The target was a DUF3768 domain-containing protein from Pontibacterium.

Target sequence: MNERTELIRKYNDSFRSRVADPIACQHLIDADLLHIHFTVGIGALTGGGPGYLEILGAVQNAEISEGNDPYGEHDFGAFEHKGAKCYWKFDYYDKLKARGSEDPADLDLTLRVLTIMLASEY

Starting nanobody, numbered sequentially along the chain: QVQLQESGGGLVQAGGSLRLSCVASGRLNSDYFEVWFRQAPGKERKFVAAIDDRATLYAESVKGRFTISRDNAKNTVHLQMNSLKPEDTAVYYCHSVRKQWIRWYWGKGTQVTVSS

Structure prediction before any mutation:
């Protein structure tokens, strides 16, 4: 795994490890480093708030299988919540969220969007 | 702070129709999704329909009979309920969720009663 991929992986792991901590997560959001996106399916599955807090915990604790991580970036994973198969996924955008990031290893150029969804919504 | 107010509930005969509305006191936009839930007496609250800027989703029990829609300019979400059955009797709750930050809001509910 090359140095650039290791750095991307490090940032993805670091950000995901903070999503269930409201203070740490808010700091990433305020720094324009992270947006979190829930789909309508997650609204249905969780029964509404406060059920969203549990699913953030599930994303934070989810294991990454090699079958879901072909590039070693830790940018996608599967988990089960309330009997439903779910996915989480990072996408890398520029700071305007207009197109893909020029360098996902550069936090100054990149806004990470973490999407949490049902497998059926992928 | 967003406050949600439901309206349009009432008593209707089986086979009839009702249109529920949910008006938000704050602005709704692409950063939000909305969900209708319903709760029958003595039962847990159940998902009915959801909508955001890209998709709609329906509970299997209402597919083909109910249609959710959203008017962001008016900060309003609608639930068109057709071919109503006695099993649709419940308090219907509007629920709005801000996607970017975990914030959610509940309305106080509107009663729908479907007589046979």
């Amino acid at each position: 795994m090359n140095e650039r991929t290791e750095l991307i992986r490090k940032y993805n792991d670091s950000f995901r490890s903070r999503v269930a901590d409201p203070i740490a997560c808010q700091h990433l959001i305020d720094a324009d480093l992270l947006h979190i996106h829930f789909t309508v399916g997650i609204g249905a599955l969780t029964g509404g708030g406060p059920g969203y807090l549990e699913i953030l915990g599930a994303v934070q604790n989810a294991e990454i299988s090699e079958g879901n991580d072909p590039y070693g970036e830790h940018d996608f994973g599967a988990f089960e919540h309330k009997g439903a198969k779910c996915y989480w996924k990072f996408d890398y955008y520029d700071k305007l969220k207009a197109r893909g990031s020029e360098d996902p290893a550069d936090l100054d150029l990149t806004l990470r969007v973490l999407t949490i969804m049902l497998a059926s919504e992928y | 702070q967003v406050q949600l107010q439901e309206s349009g509930g009432g008593l209707v005969q089986a086979g009839g129709s009702l249109r529920l509305s949910c008006v938000a006191s704050g602005r709704l936009n692409s950063d939000y999704f909305e969900v209708w839930f319903r709760q029958a007496p003595g039962k847990e609250r159940k998902f009915v329909a959801a909508i955001d800027d890209r998709a709609t989703l329906y509970a299997e029990s209402v597919k083909g009979r109910f249609t959710i829609s959203r008017d962001n300019a008016k900060n309003t979400v609608h639930l068109q309920m057709n071919s109503l059955k006695p099993e649709d009797t419940a308090v219907y709750y509007c629920h709005s969720v801000r996607k970017q930050w975990i914030r959610w809001y509940w309305g106080k509910g509107t009663q729908v009663t479907v007589s046979s």

All structures and effects on binding were computed rather than measured, each outcome reflecting how a structure prediction model rated the interface.

In the first round, R98→E in the binder's CDR3 scored below the starting design, which remained the parent. Neither arginine nor glutamate kept a steady contact with the target, and a new contact between binder I102 and target I36 did not explain the decline.

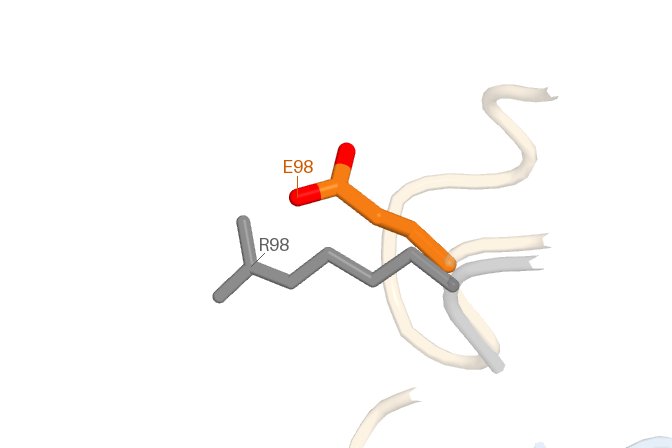
R98→E, with no target residue near enough to draw; close-ups show the old side chain in gray, the new in orange and target residues in blue. Dashes in these pictures mark polar contacts in a single prediction; only those that persist from model to model count as bonds in the text.

Round 2 tried R54→K in CDR2, which left computed binding about level and was not kept. With either basic side chain, this position made no lasting contact with the target.

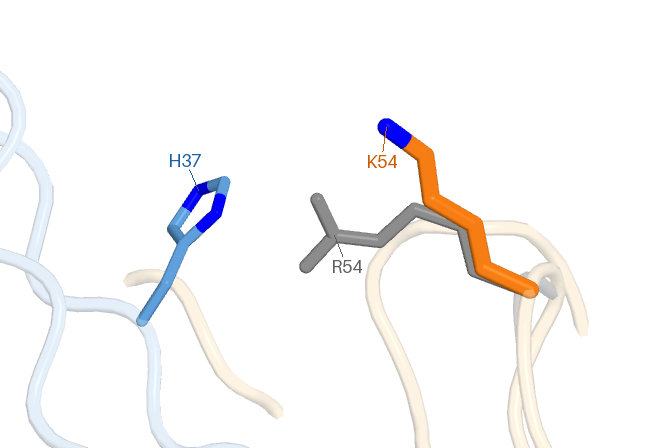
R54→K beside target H37.

The CDR1 mutation F33→V, in round 3, was a predicted loss and was discarded. The phenylalanine had rested against target F38, V40, G43 and Y52, whereas the valine variant could not be placed with confidence. Valine is short and branches next to the backbone, so it may have failed to reach into this largely nonpolar patch.

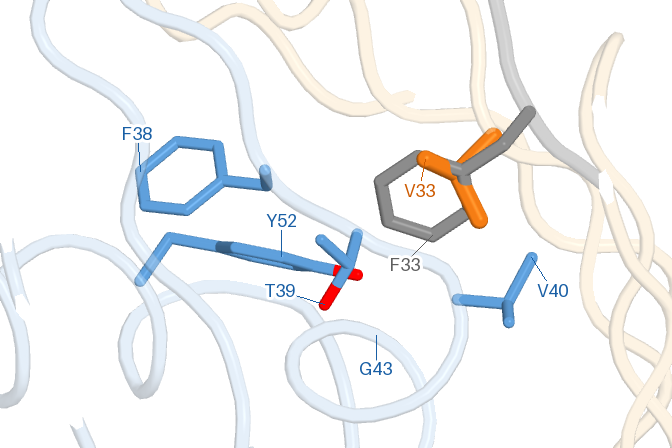
F33→V among target F38, T39, V40, G43 and Y52.

In round 4, W101→L in CDR3 scored about the same as the parent and was not adopted. The tryptophan had lain against target Q26 and I29 and hydrogen-bonded to Q26, while leucine only grazed them. Binder F33 also lost its contact with target V40, and binder W106 its hydrogen bond to the backbone of target G49. These interactions apparently contributed little in this parent.

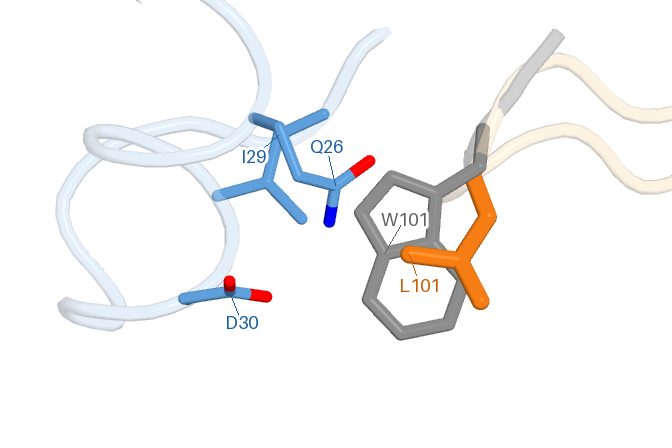
W101→L near target Q26, I29 and D30.

Round 5 made W104→F in CDR3, and computed binding went down sharply, so the parent stood. The tryptophan had covered target G49, P50, Y52 and L53, where a loop meets a helix. Phenylalanine gave no reliable pose, suggesting that a smaller aromatic ring could not span this surface.

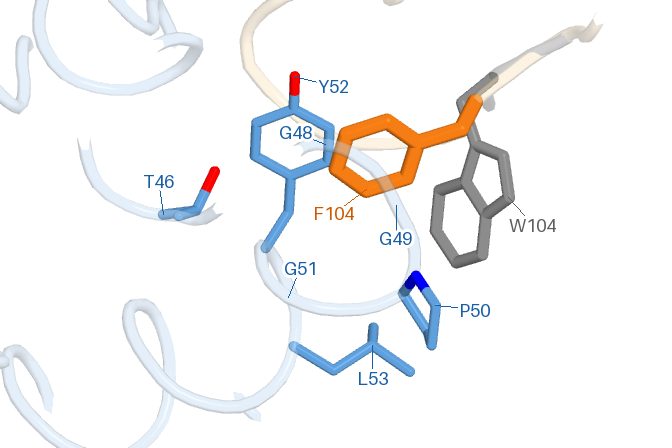
W104→F laid onto the parent's pose, with target residues including G49, P50, Y52 and L53.

At the same position, W104→H in round 6 scored far below the parent and was dropped. The binding mode was again uncertain. Histidine offers a ring NH, as tryptophan does, but probably supplied too little nonpolar surface for target P50, Y52 and L53.

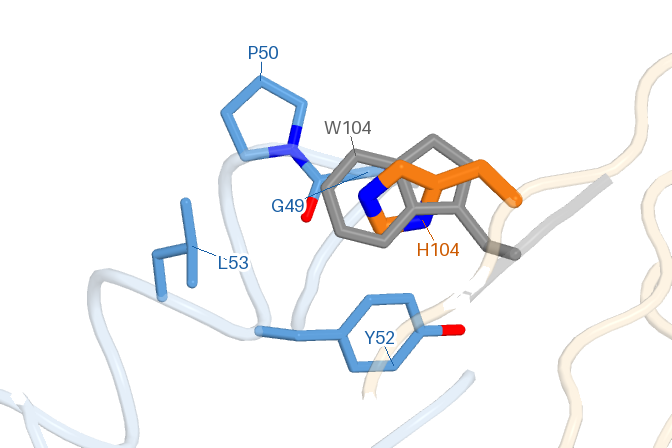
W104→H with target G49, P50, Y52 and L53.

Round 7 tested W104→I, a large predicted loss that was also set aside. No dependable pose emerged, which implied that a branched hydrophobic side chain was no substitute for the broad, flat indole.

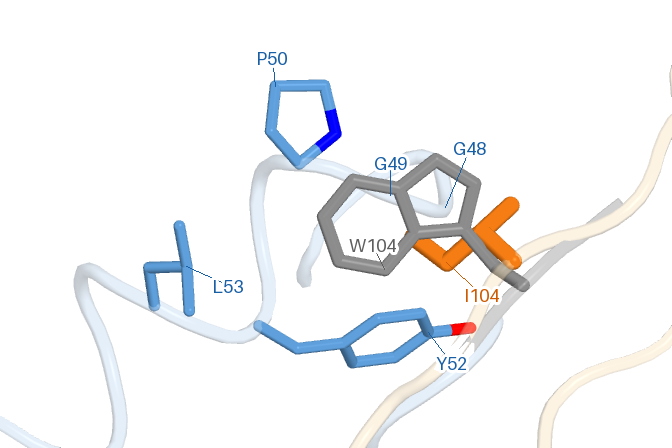
W104→I laid onto the parent's pose, beside target G48, G49, P50, Y52 and L53.

With Q100→N in CDR3, in round 8, computed binding went up, and the variant became the parent. Glutamine had both touched and hydrogen-bonded to target H35. Asparagine, shorter by a methylene, stayed against H35 but bonded to target K97 instead, while binder I102 moved from target F38 to I36. The shorter amide may have seated the loop better along this strand of the target.

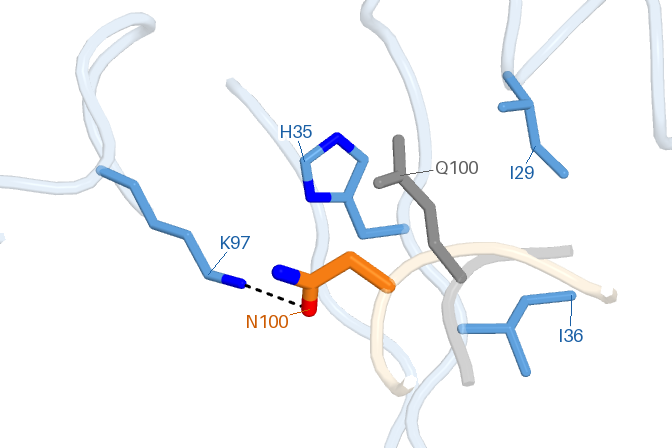
Q100→N with target I29, H35, I36 and K97.

Round 9 introduced W101→F, which made no appreciable difference to the prediction and was not retained. Both rings leaned on target I29, so the smaller one seemed sufficient for that contact.

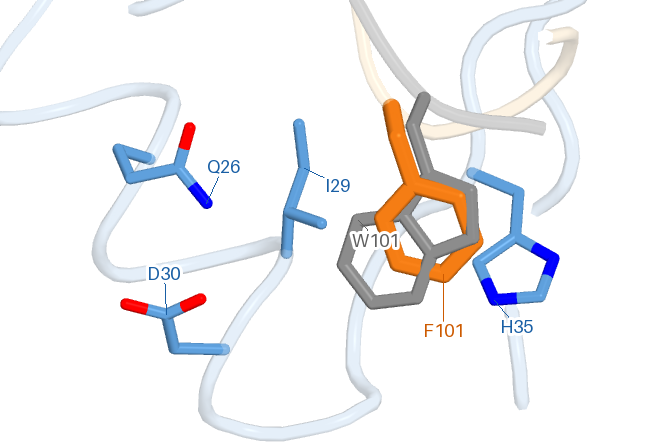
W101→F near target Q26, I29, D30 and H35.

In round 10, W104→I was made in the N100 parent; the variant was expected to be a much weaker binder and was rejected. Without the tryptophan over target G49, P50, Y52 and L53, the complex could not be modelled confidently. The change at binder position 100 had apparently not relieved the need for that ring.

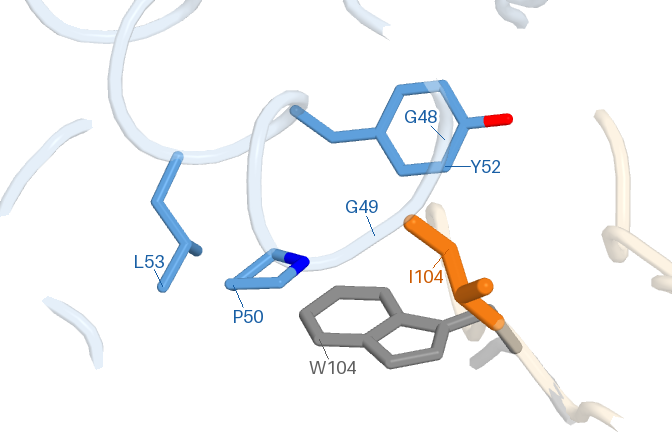
W104→I laid onto the N100 parent's pose, with target G48, G49, P50, Y52 and L53.

F33→Y, in round 11, scored below the parent and was not carried forward. Tyrosine kept the contacts with target F38 and V40 but gave up those with T39 and G43. It hydrogen-bonded to target Y52, while binder H95 lost its own bond to that residue, and a backbone hydrogen bond appeared between binder N100 and target I36. The hydroxyl may have displaced an existing partner of Y52 at the expense of packing, illustrating that new hydrogen bonds need not bring a net benefit.

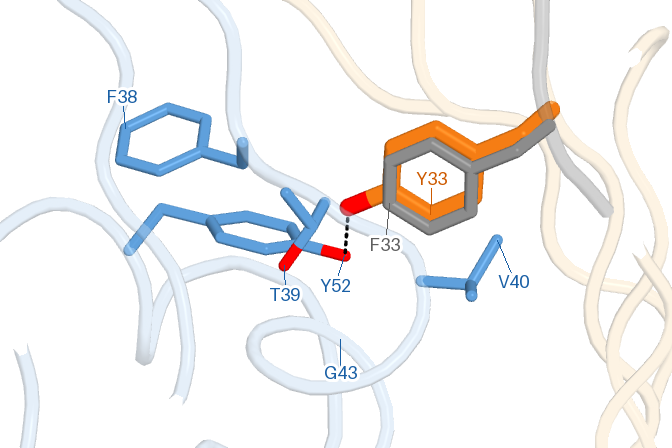
F33→Y among target F38, T39, V40, G43 and Y52.

Round 12 made I51→V in CDR2, with computed binding essentially unchanged and the parent retained. Either residue merely brushed target V40, so removing a methyl group presumably cost little.

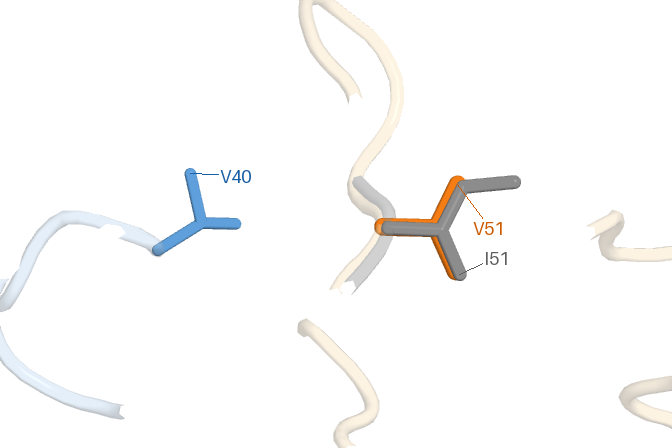
I51→V beside target V40.

The CDR3 charge reversal K99→D, in round 13, was a predicted gain and joined N100 in the parent. Lysine had lain against target H37, with a hydrogen bond between their backbones; aspartate instead lay against target H35 and bonded to it through the backbone. Binder W101 left target I29 for P22, C25 and I36, while binder N100 lost target H35 and binder I102 lost target I36. Since the aspartate formed no salt bridge with the target, the benefit may have come from this rearrangement of the loop, which gave W101 more nonpolar surroundings.

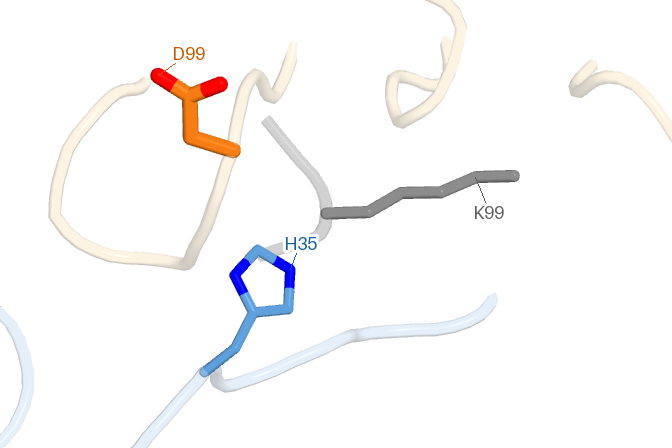
K99→D beside target H35, with the old binder laid onto the new pose.

In round 14, F33→W sent computed binding down steeply and was discarded. Tryptophan still met target F38, G43 and Y52, but no longer V40. The indole was probably too bulky to sit well here, although the modest change in contacts did not fully explain so large an effect.

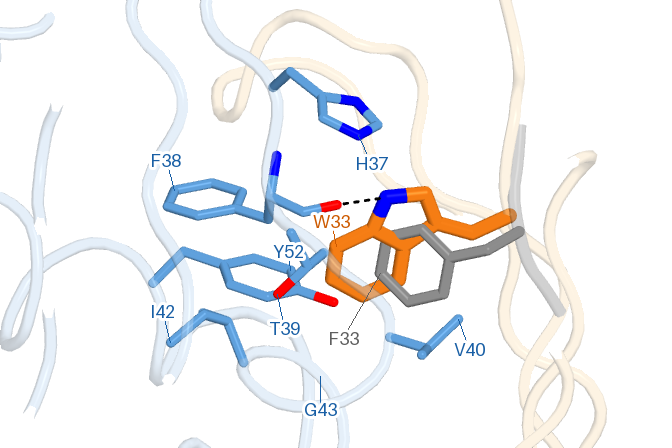
F33→W with target residues including F38, V40, G43 and Y52.

Round 15 tested N100→E, which scored far below the parent and was not kept. The asparagine now rested on target I29, and the glutamate variant had no trustworthy pose. A longer, charged side chain may have been ill suited to lie beside this nonpolar residue and binder D99, consistent with the earlier preference for asparagine over glutamine.

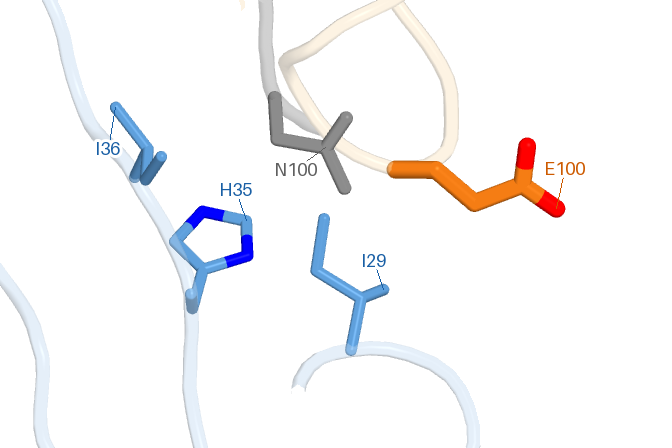
N100→E laid onto the parent's pose, near target I29, H35 and I36.

Round 16 tested F33→L, a large predicted gain that was taken into the parent. Phenylalanine had contacted target F38, V40, G43 and Y52, whereas leucine settled on the consecutive residues F38, T39 and V40. Leucine reaches further than valine and is less bulky than the aromatic residues, so shape seemed to matter more than breadth of contact, though these substitutions were made in different parents.

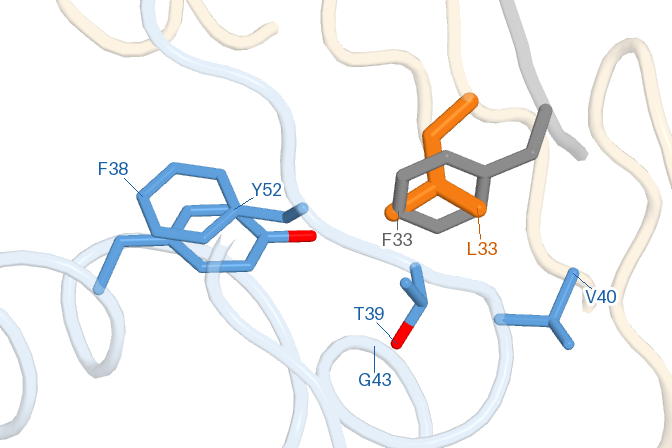
F33→L among target F38, T39, V40, G43 and Y52.

In round 17, D52→N in CDR2 scored level with the parent and was not adopted. Asparagine stayed against target V40 but lacked the aspartate's hydrogen bond to its backbone, and binder L33 exchanged target F38 for Y52. Neither that bond nor the negative charge appeared essential.

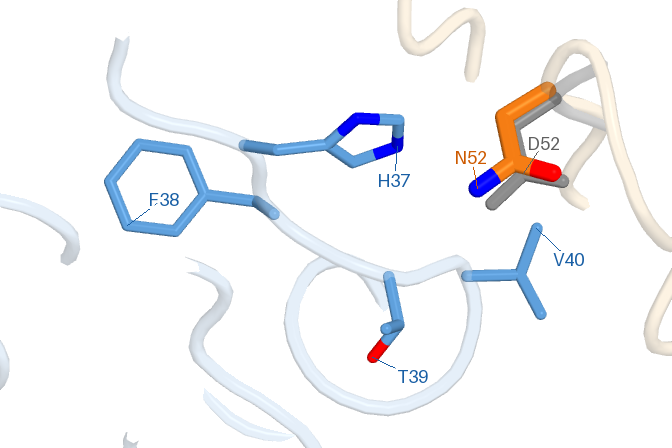
D52→N with target H37, F38, T39 and V40.

Round 18 made R103→Y in CDR3, which was predicted to be neutral and left the parent in place. Both side chains only skimmed target Q26, which probably explained the tolerance of such different chemistry.

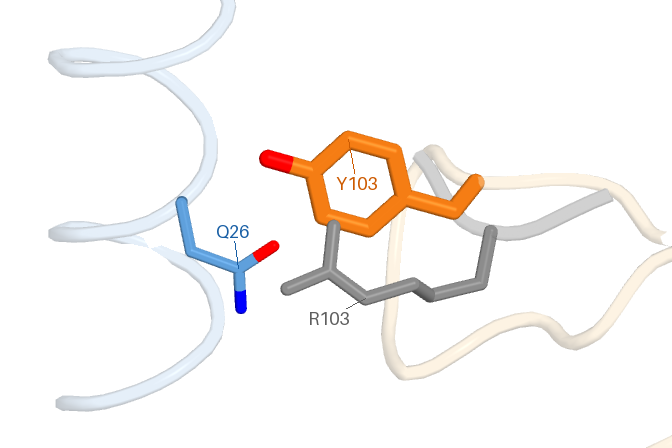
R103→Y beside target Q26.

The best design overall carried F33→L/K99→D/Q100→N and was expected to be a much stronger binder than the starting nanobody.

Final sequence: QVQLQESGGGLVQAGGSLRLSCVASGRLNSDYLEVWFRQAPGKERKFVAAIDDRATLYAESVKGRFTISRDNAKNTVHLQMNSLKPEDTAVYYCHSVRDNWIRWYWGKGTQVTVSS

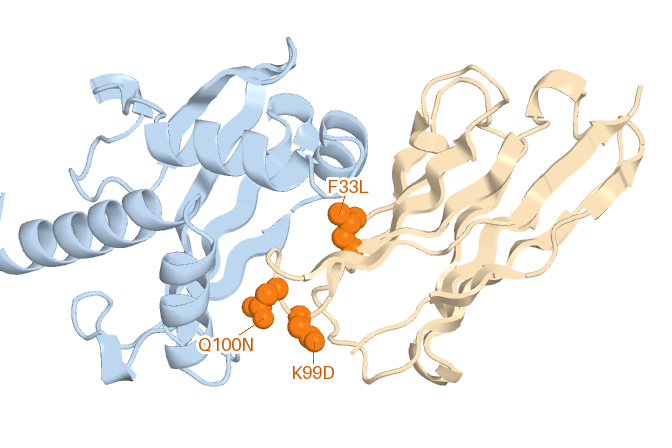
The final complex, with the target in pale blue, the binder in pale orange and the side chains changed by F33→L/K99→D/Q100→N as orange spheres.

Taken together, the predictions favored a binder with tryptophan at position 104, covering target G49, P50, Y52 and L53, and the medium-sized aliphatic leucine at position 33, fitted against target F38, T39 and V40. They also favored short polar residues in CDR3, aspartate at 99 and asparagine at 100. In the final model this loop set binder W101 against target C25, I36, F38, L53 and L56; leucine and phenylalanine had been tolerated at 101, but were tried only before the loop rearranged. Binder H95 and W106 hydrogen-bonded to the backbone of target G49, and binder D31 formed a salt bridge with target K97, although none of these positions was mutated. The substitutions tried at binder positions 51, 52, 54 and 103 mattered little. The predictions argued against smaller side chains at 104, valine or aromatic residues at 33, and glutamate at 98 or 100.